Researcher: A tyrosine on one of the target's strands meets both a helix and a strand of this 66-residue minibinder. The target is a VOC family protein from Actinomycetes.

Target sequence: MRPYQVAEIPSLLEEDRGLDSESQDRVNAAPSVTAFDHIRLDVADIDVAERFYADALGLSSVVRYDLADRVILQMAPDGRPAGVELWQERDLVPDPHPTHHVAFRVADVPALVEHIRALGYRIVTEPHRIAQETVAFVADPDHHTIELNDFLGRPTAGAPA

Starting binder: MIIITVKAVGGPSLPLELDDDDVDDDDVLLRAKALAREYRRRLRRLRRRHRGSSSSPRLVVRVERR

Computed backbone of the complex, before any changes:
Amino acid sequence: MRPYQVAEIPSLLEEDRGLDSESQDRVNAAPSVTAFDHIRLDVADIDVAERFYADALGLSSVVRYDLADRVILQMAPDGRPAGVELWQERDLVPDPHPTHHVAFRVADVPALVEHIRALGYRIVTEPHRIAQETVAFVADPDHHTIELNDFLGRPTAGAPA
Amino acid sequence: MIIITVKAVGGPSLPLELDDDDVDDDDVLLRAKALAREYRRRLRRLRRRHRGSSSSPRLVVRVERR
Repeated sequence: MRPYQVAEIPSLLEEDRGLDSESQDRVNAAPSVTAFDHIRLDVADIDVAERFYADALGLSSVVRYDLADRVILQMAPDGRPAGVELWQERDLVPDPHPTHHVAFRVADVPALVEHIRALGYRIVTEPHRIAQETVAFVADPDHHTIELNDFLGRPTAGAPA
Repeated sequence: MIIITVKAVGGPSLPLELDDDDVDDDDVLLRAKALAREYRRRLRRLRRRHRGSSSSPRLVVRVERR
């Protein structure tokens, strides 16, 4: 028997295909990516990971999927569509990459690093300047490397209150 | 039988039933994600009409097997 075709999956997926009438109005433009959506991170314990991304980085939980052999949690900065997808799966051992990392924009990198430190999490690289940015690296509970950076360092105010 | 249920905290549930024989676990995940997207579409329409909170509520999707 042939492998499954998308048309054999009933109901909700078929409704998604019927939503393309507005895209016909753009037929003279080349197709392209429209936004970053997420990166998957494998985690040993979804609740432990959720605490890090929520308490240390300030992400909000968007949707949690409780499946038979895995739990998946999407988290993003409040009001933003893109973020991380945390993936706990039976018999899955997270294998953090030695050089790949996820980066987040942060308004005050040194202040966030001190917050993360006070919670007891690992600081990989202390805040420092690279070109026009202040950059730091921290590790999540599964040792995924997280870059924290700003644009132009910090707010410039004459007399902050 | 597989039952996928989506809800916002404090909100109504949206179910989807699947026959075990017709789907594997990856198909179930795709169907769960699609159901969550449909739930969000319905919530966005309600919020536009009622001018309620601007934040998107957290969703919970559960999969049960029978």

Modeller: That is Y65. The binder's A32, K33 and A36 rest against it from helix 1, and V61 from strand 3, which pairs with the target's backbone. All structures and binding effects here come from computation, not measurement.

Researcher: Do the binder mutations V9I, L18S and R31L weaken or strengthen its grip?

Modeller: Neither; the predicted grip is essentially unchanged. These loop, strand 2 and helix 1 positions have no lasting target contact beforehand, and the variant's placement is uncertain. The starting design remains the current lead.

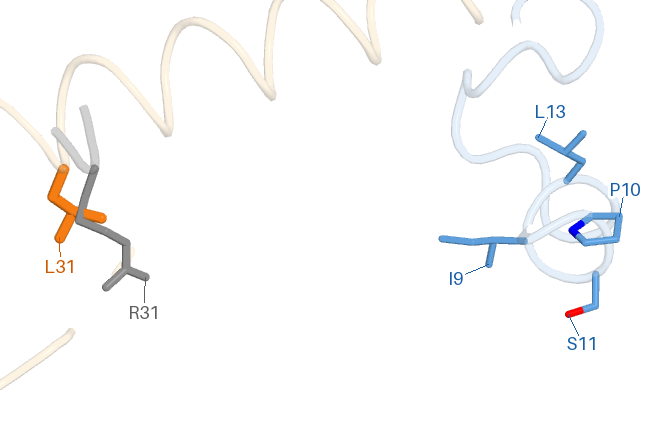
R31L near the target's I9, P10, S11 and L13, with the old side chain gray, the new orange and the target blue. Each close-up shows one of several predicted models, with close polar atoms joined by dashes; some don't hold up in repeat predictions, and the text doesn't count them.

Researcher: Are D22M, L29F, K33L and R40Y harmful or helpful?

Modeller: Harmful, by prediction. Originally, L29 nestles against the target's L67, I72 and W87, and K33 forms a salt bridge with its E85. Leucine cannot keep that bridge, which may contribute, though the new contacts are unresolved.

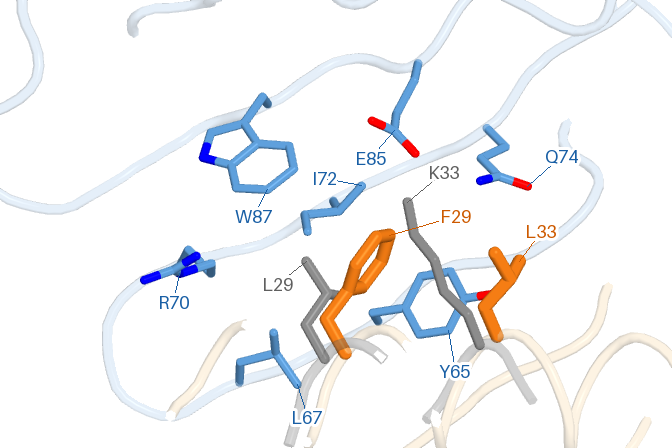
L29F and K33L beside the target's Y65, L67, I72, E85 and W87.

Researcher: Is the R37D, L59E, R62K variant a poorer binder than the current lead?

Modeller: Yes, it is modelled as poorer, with no dependable placement. L59 normally pairs with the backbone of the target's V62 and R64 and leans on its V63. Glutamate may suit that nonpolar neighbour badly, but R62, which bridges to the target's D66, changes too.

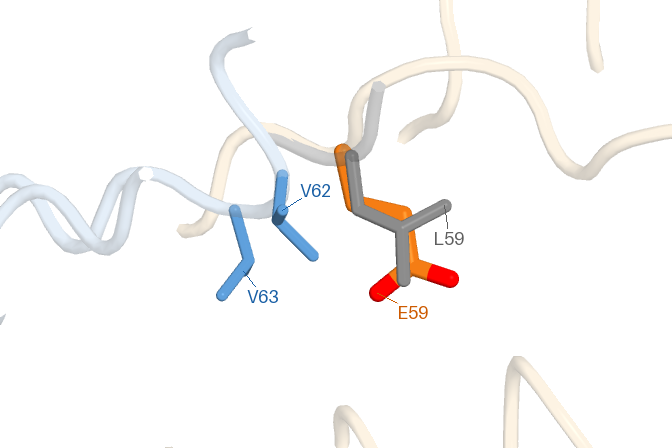
L59E beside the target's V62 and V63.

Researcher: Tighter or looser after L29F, R31Q, R41N and R58Q?

Modeller: Neither, as computed, so the current lead stays. Glutamine gives up loop residue R58's bridge to the target's E50, but also removes a like charge near its R64. Those might offset, though the geometry is uncertain. Evidently L29F need not be costly.

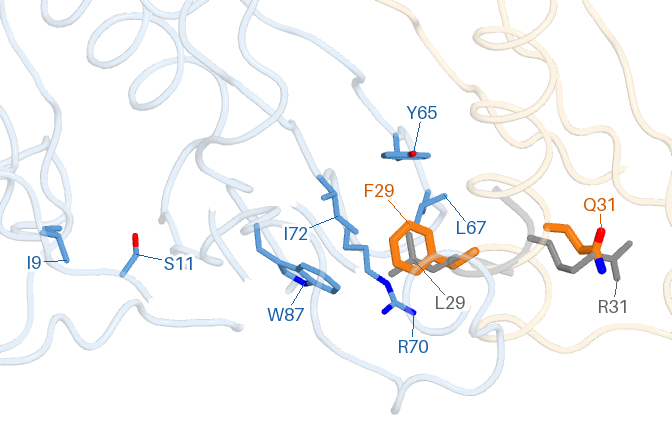
L29F and R31Q with target residues including Y65, L67, I72 and W87.

Researcher: Suppose D27L and R40K go into helix 1. What happens?

Modeller: Probably little change in predicted binding, and neither is kept. The binder shifts, but position 27 stays off the target. K40, like the arginine, only grazes the target's V62 and V63, now also Q74.

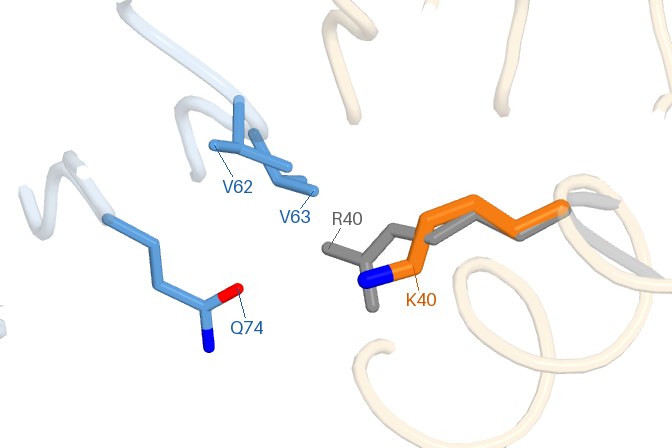
R40K near the target's V62, V63 and Q74, with the old binder laid onto the new pose.

Researcher: Do L59M and V61E strengthen or weaken the grip?

Modeller: They are predicted to weaken it. V61 pairs with the backbone of the target's R64 and D66 while touching Y65. Glutamate favors strands less than valine and puts charge by that ring, a plausible cost, though the pose is unclear and L59M may share it.

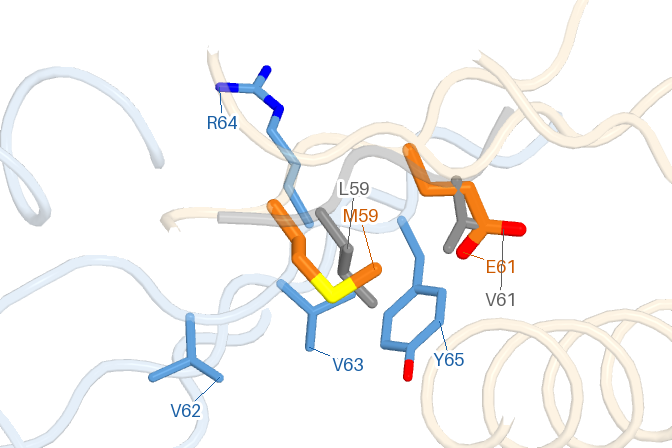
V61E and L59M along the target's V62, V63, R64 and Y65.

Researcher: Are L29G, R58Q and R62H helpful or harmful?

Modeller: Harmful in the predictions, which settle on no arrangement. Since R58Q also appears in a neutral variant, suspicion falls on the others: glycine removes the side chain covering the target's L67, I72 and W87, and mostly uncharged histidine is a poor partner for its D66.

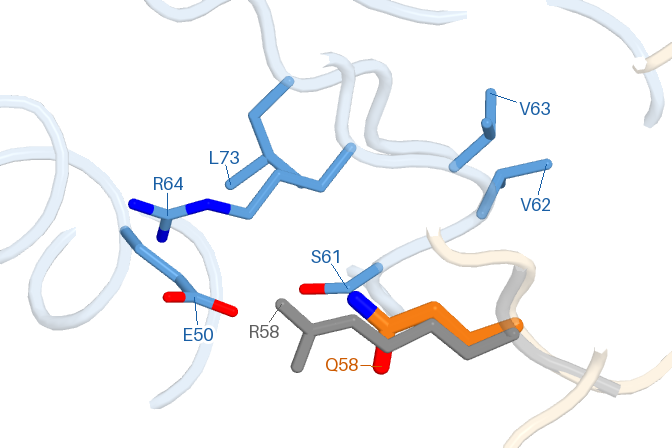
R58Q near the target's E50, S61 and R64, with the variant laid onto the earlier pose.

Researcher: Is the L14M, P15T, S56D variant a poorer binder?

Modeller: No, it is predicted to bind better and becomes the current lead. The pose shifts, yet these strand 2 and loop positions have no persistent target contact before or after, so contacts do not explain the gain.

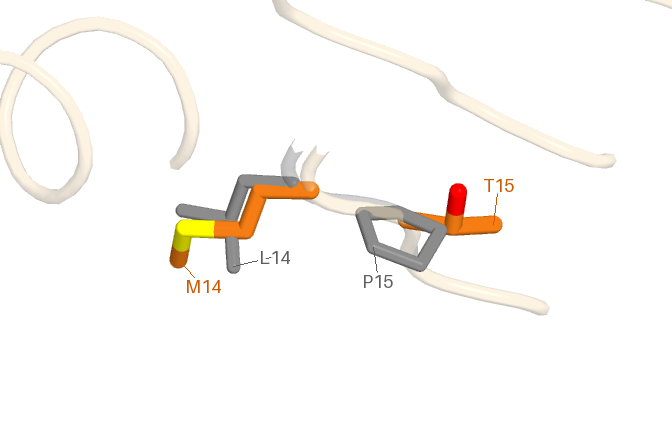
L14M and P15T, with no target residue close enough to draw.

Researcher: Tighter or looser with D25N, D26F, K33Y and V60F?

Modeller: Neither, in the model, so none is kept. In a shifted pose, N25 removes a like charge near the target's D69, while F26 trades a bridge to its R70 for contact with V6. Y33 still lies on Y65 and hydrogen-bonds to E85, and F60 settles against the target's R64. Gains and losses may cancel.

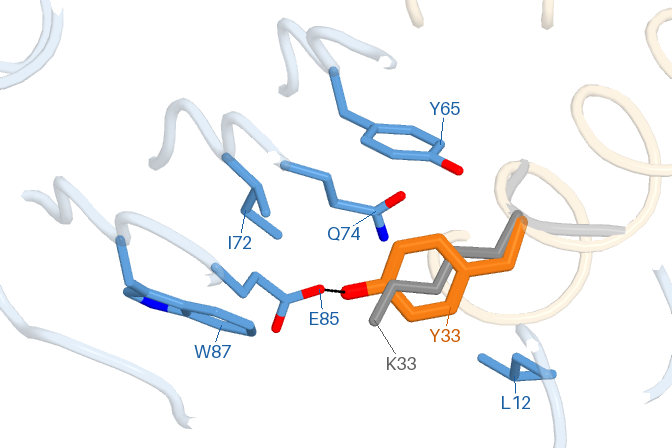
K33Y beside the target's Y65, E85 and W87, with the old binder laid onto the new pose.

Researcher: Suppose A8F, D19F and V61I are introduced?

Modeller: Predicted binding weakens sharply, leaving no reliable pose. Only V61 starts in contact, so even one extra carbon may crowd the target's Y65. The new loop phenylalanines could instead disturb the binder's fold.

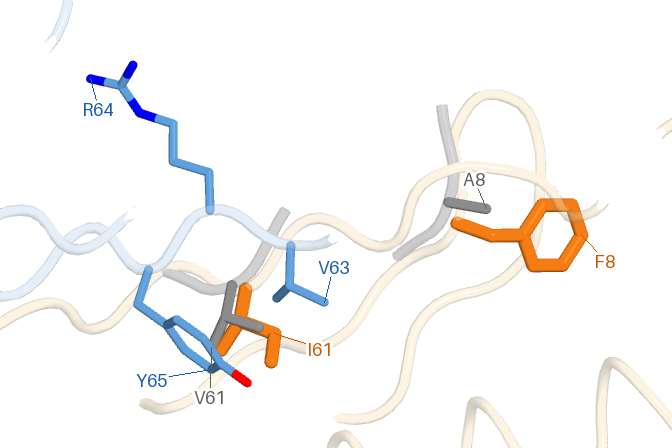
V61I and A8F with the target's V63, R64 and Y65, the variant laid onto the earlier pose.

Researcher: Do K33N, A36Q and V60I weaken or strengthen the grip?

Modeller: They weaken the modelled grip. The new contacts are unknown, but asparagine is probably too short to reach the target's E85, and glutamine may crowd Y65 where alanine fits. V60 starts with only glancing contacts.

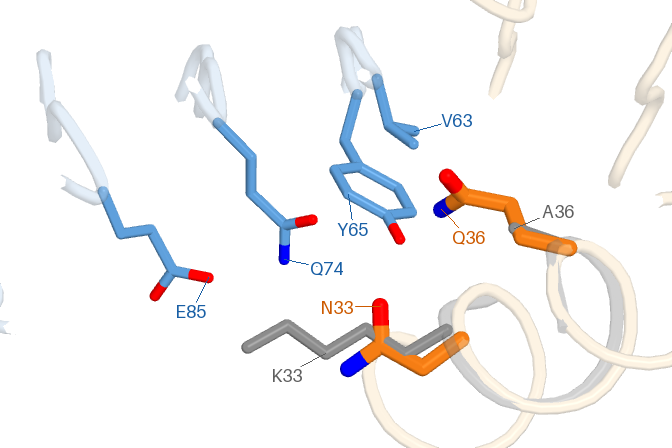
K33N and A36Q near the target's Y65 and E85, with the variant laid onto the earlier pose.

Researcher: Are L18I, K33R and L59R harmful or helpful?

Modeller: Helpful, as predicted, and this becomes the current lead. I18 stays off the target. R33 keeps the Y65 contact and E85 bridge, while R59 keeps the strand pairing and contact with the target's V63. Arginine's flat, charged tip may suit a ring beside a carboxylate, but no mutation is isolated.

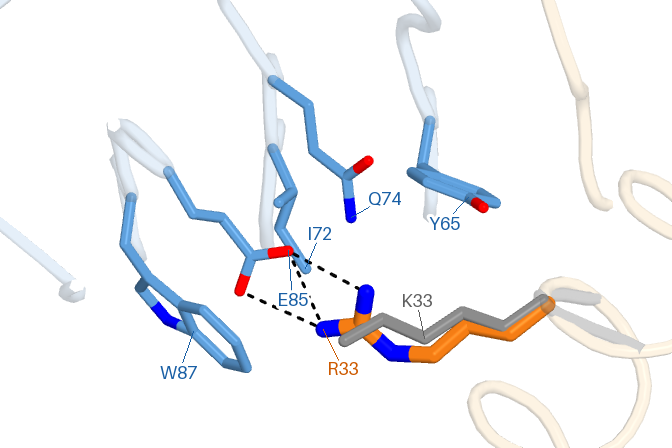
K33R beside the target's Y65, Q74, E85 and W87.

Researcher: Is the D26Y, A32N, V60Q, V63R variant a poorer binder?

Modeller: Yes, far poorer by prediction, and its position is unresolved. It removes D26's bridge to the target's R70, enlarges the alanine against Y65, and puts charge where the binder's V63 meets the target's L67. Since D26F appears in a neutral variant, the lost bridge alone seems an unlikely explanation.

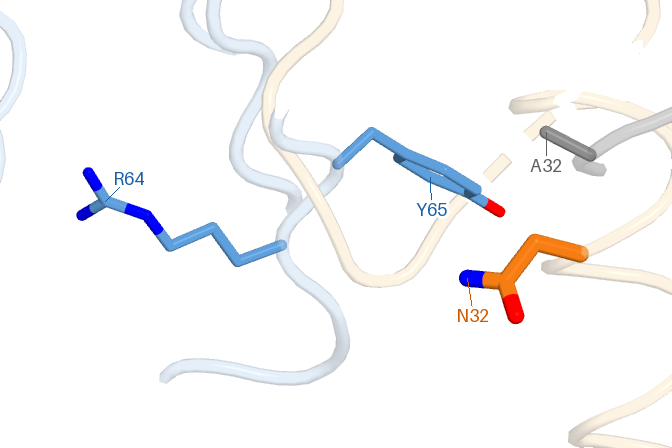
A32N near the target's R64 and Y65, with the variant laid onto the earlier pose.

Researcher: Tighter or looser after L29V, R33M and V61S?

Modeller: Much looser, computationally, with no trustworthy pose. Valine offers the target's L67, I72 and W87 less surface, methionine cannot bridge to E85, and serine covers less of Y65. The losses may compound.

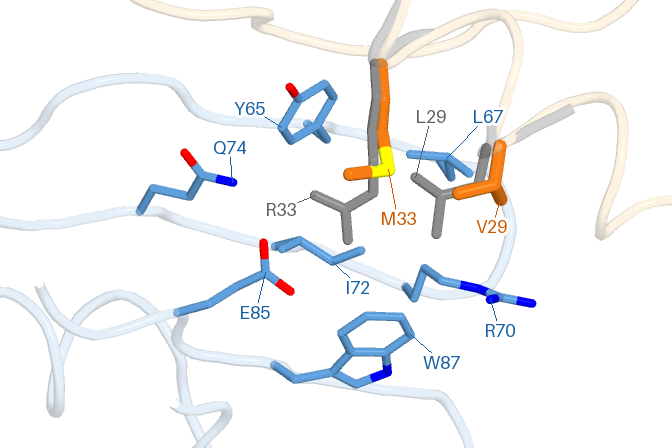
R33M and L29V near the target's Y65, L67, E85 and W87, with the variant laid onto the earlier pose.

Researcher: Suppose R33K and L59 are restored, through R33K and R59L, alongside R62S?

Modeller: Binding is expected to weaken. Positions 33 and 59 keep their partners, position 62 brushes the target's D66 either way, and the binder's R40 even gains a hydrogen bond to the target's V62 backbone. The contacts leave the loss unexplained.

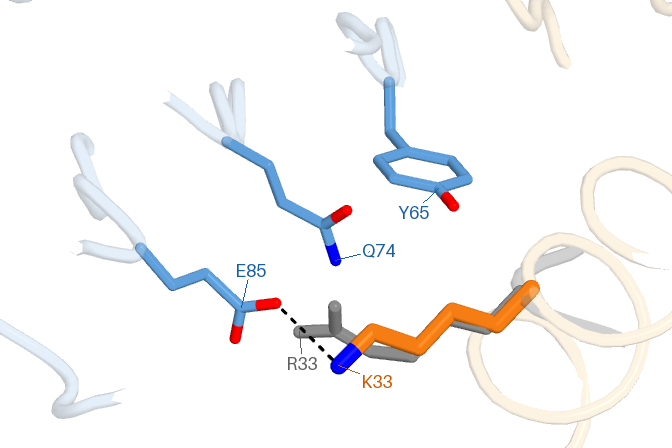
R33K beside the target's Y65, Q74 and E85, with the old binder laid onto the new pose.

Researcher: Do G11Y and L30I strengthen or weaken the grip?

Modeller: They strengthen the predicted grip, giving a new current lead. Neither the loop position nor the helix position holds onto the target, before or after, so any effect is presumably indirect.

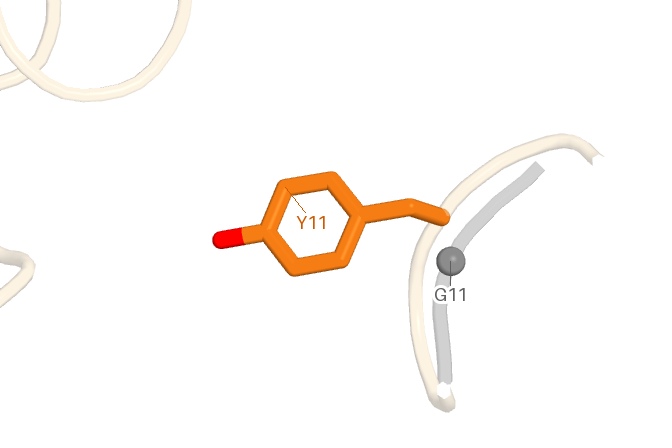
G11Y, with the old binder laid onto the new pose and no target residue close enough to draw.

Researcher: Are S13P, D25P, R42E and R62S helpful or harmful?

Modeller: Helpful in the model, and all join the current lead. P25 skims the target's D69 and R70, removing a like charge near D69. That may contribute, although the variant containing D25N is neutral. The gain comes despite the target's D66 losing its bridge from R62 and its backbone bond to the binder's V63. Positions 13 and 42 stay clear.

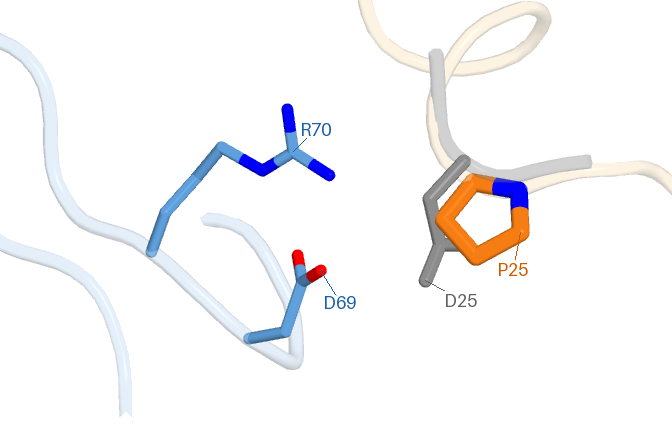
D25P beside the target's D69 and R70.

Researcher: Is the R33K, R41P, R59L variant a poorer binder?

Modeller: Yes, predicted poorer. Positions 33 and 59 keep their contacts, and the binder's V63 regains its backbone bond to D66. P41 is off the target but could disrupt helix 1. Still, both variants removing these arginines lose ground, suggesting that at least one helps.

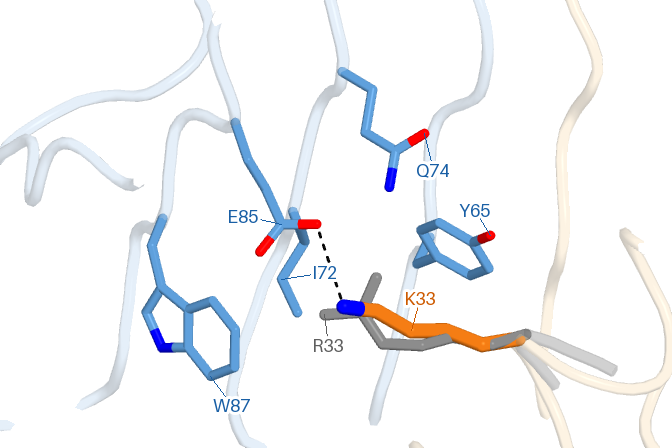
R33K beside the target's Y65, Q74, E85 and W87.

Researcher: Which design is best overall?

Modeller: The one completed by S13P, D25P, R42E and R62S. It also carries G11Y, L14M, P15T, L18I, L30I, K33R, S56D and L59R, and is predicted to bind far better than the start, with a confidently modelled interface.

Final binder: MIIITVKAVGYPPMTLEIDDDDVDPDDVLIRARALAREYRRELRRLRRRHRGSSSDPRRVVSVERR

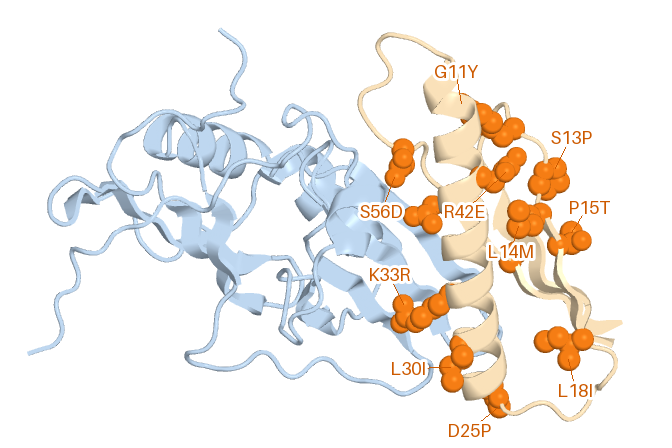
The final complex, with the target pale blue, the binder pale orange and side chains differing from the start as orange spheres.

Researcher: What does this target want from a binder?

Modeller: The predictions favor surrounding its Y65 with small alanines at binder positions 32 and 36, valine at 61, and a long side chain at 33, preferably arginine, that also reaches E85. They favor a sizeable hydrophobic residue at 29 against the target's L67, I72 and W87, and valine at 63 against L67. Strand 3 pairs with the target's backbone through 59 and 61, with arginine at 59 in the best design.

At the rim, the binder's D26, S55 and R58 meet the target's R70, D78 and E50 respectively, though the bridges from 26, 58 and 62 look negotiable.

The predictions disfavor shrinking 29, enlarging 32 or 36, placing acids at 59 or 61, replacing the valines at 61 or 63, and leaving E85 without a polar partner. Each of these preferences is inferred from mutations made in groups.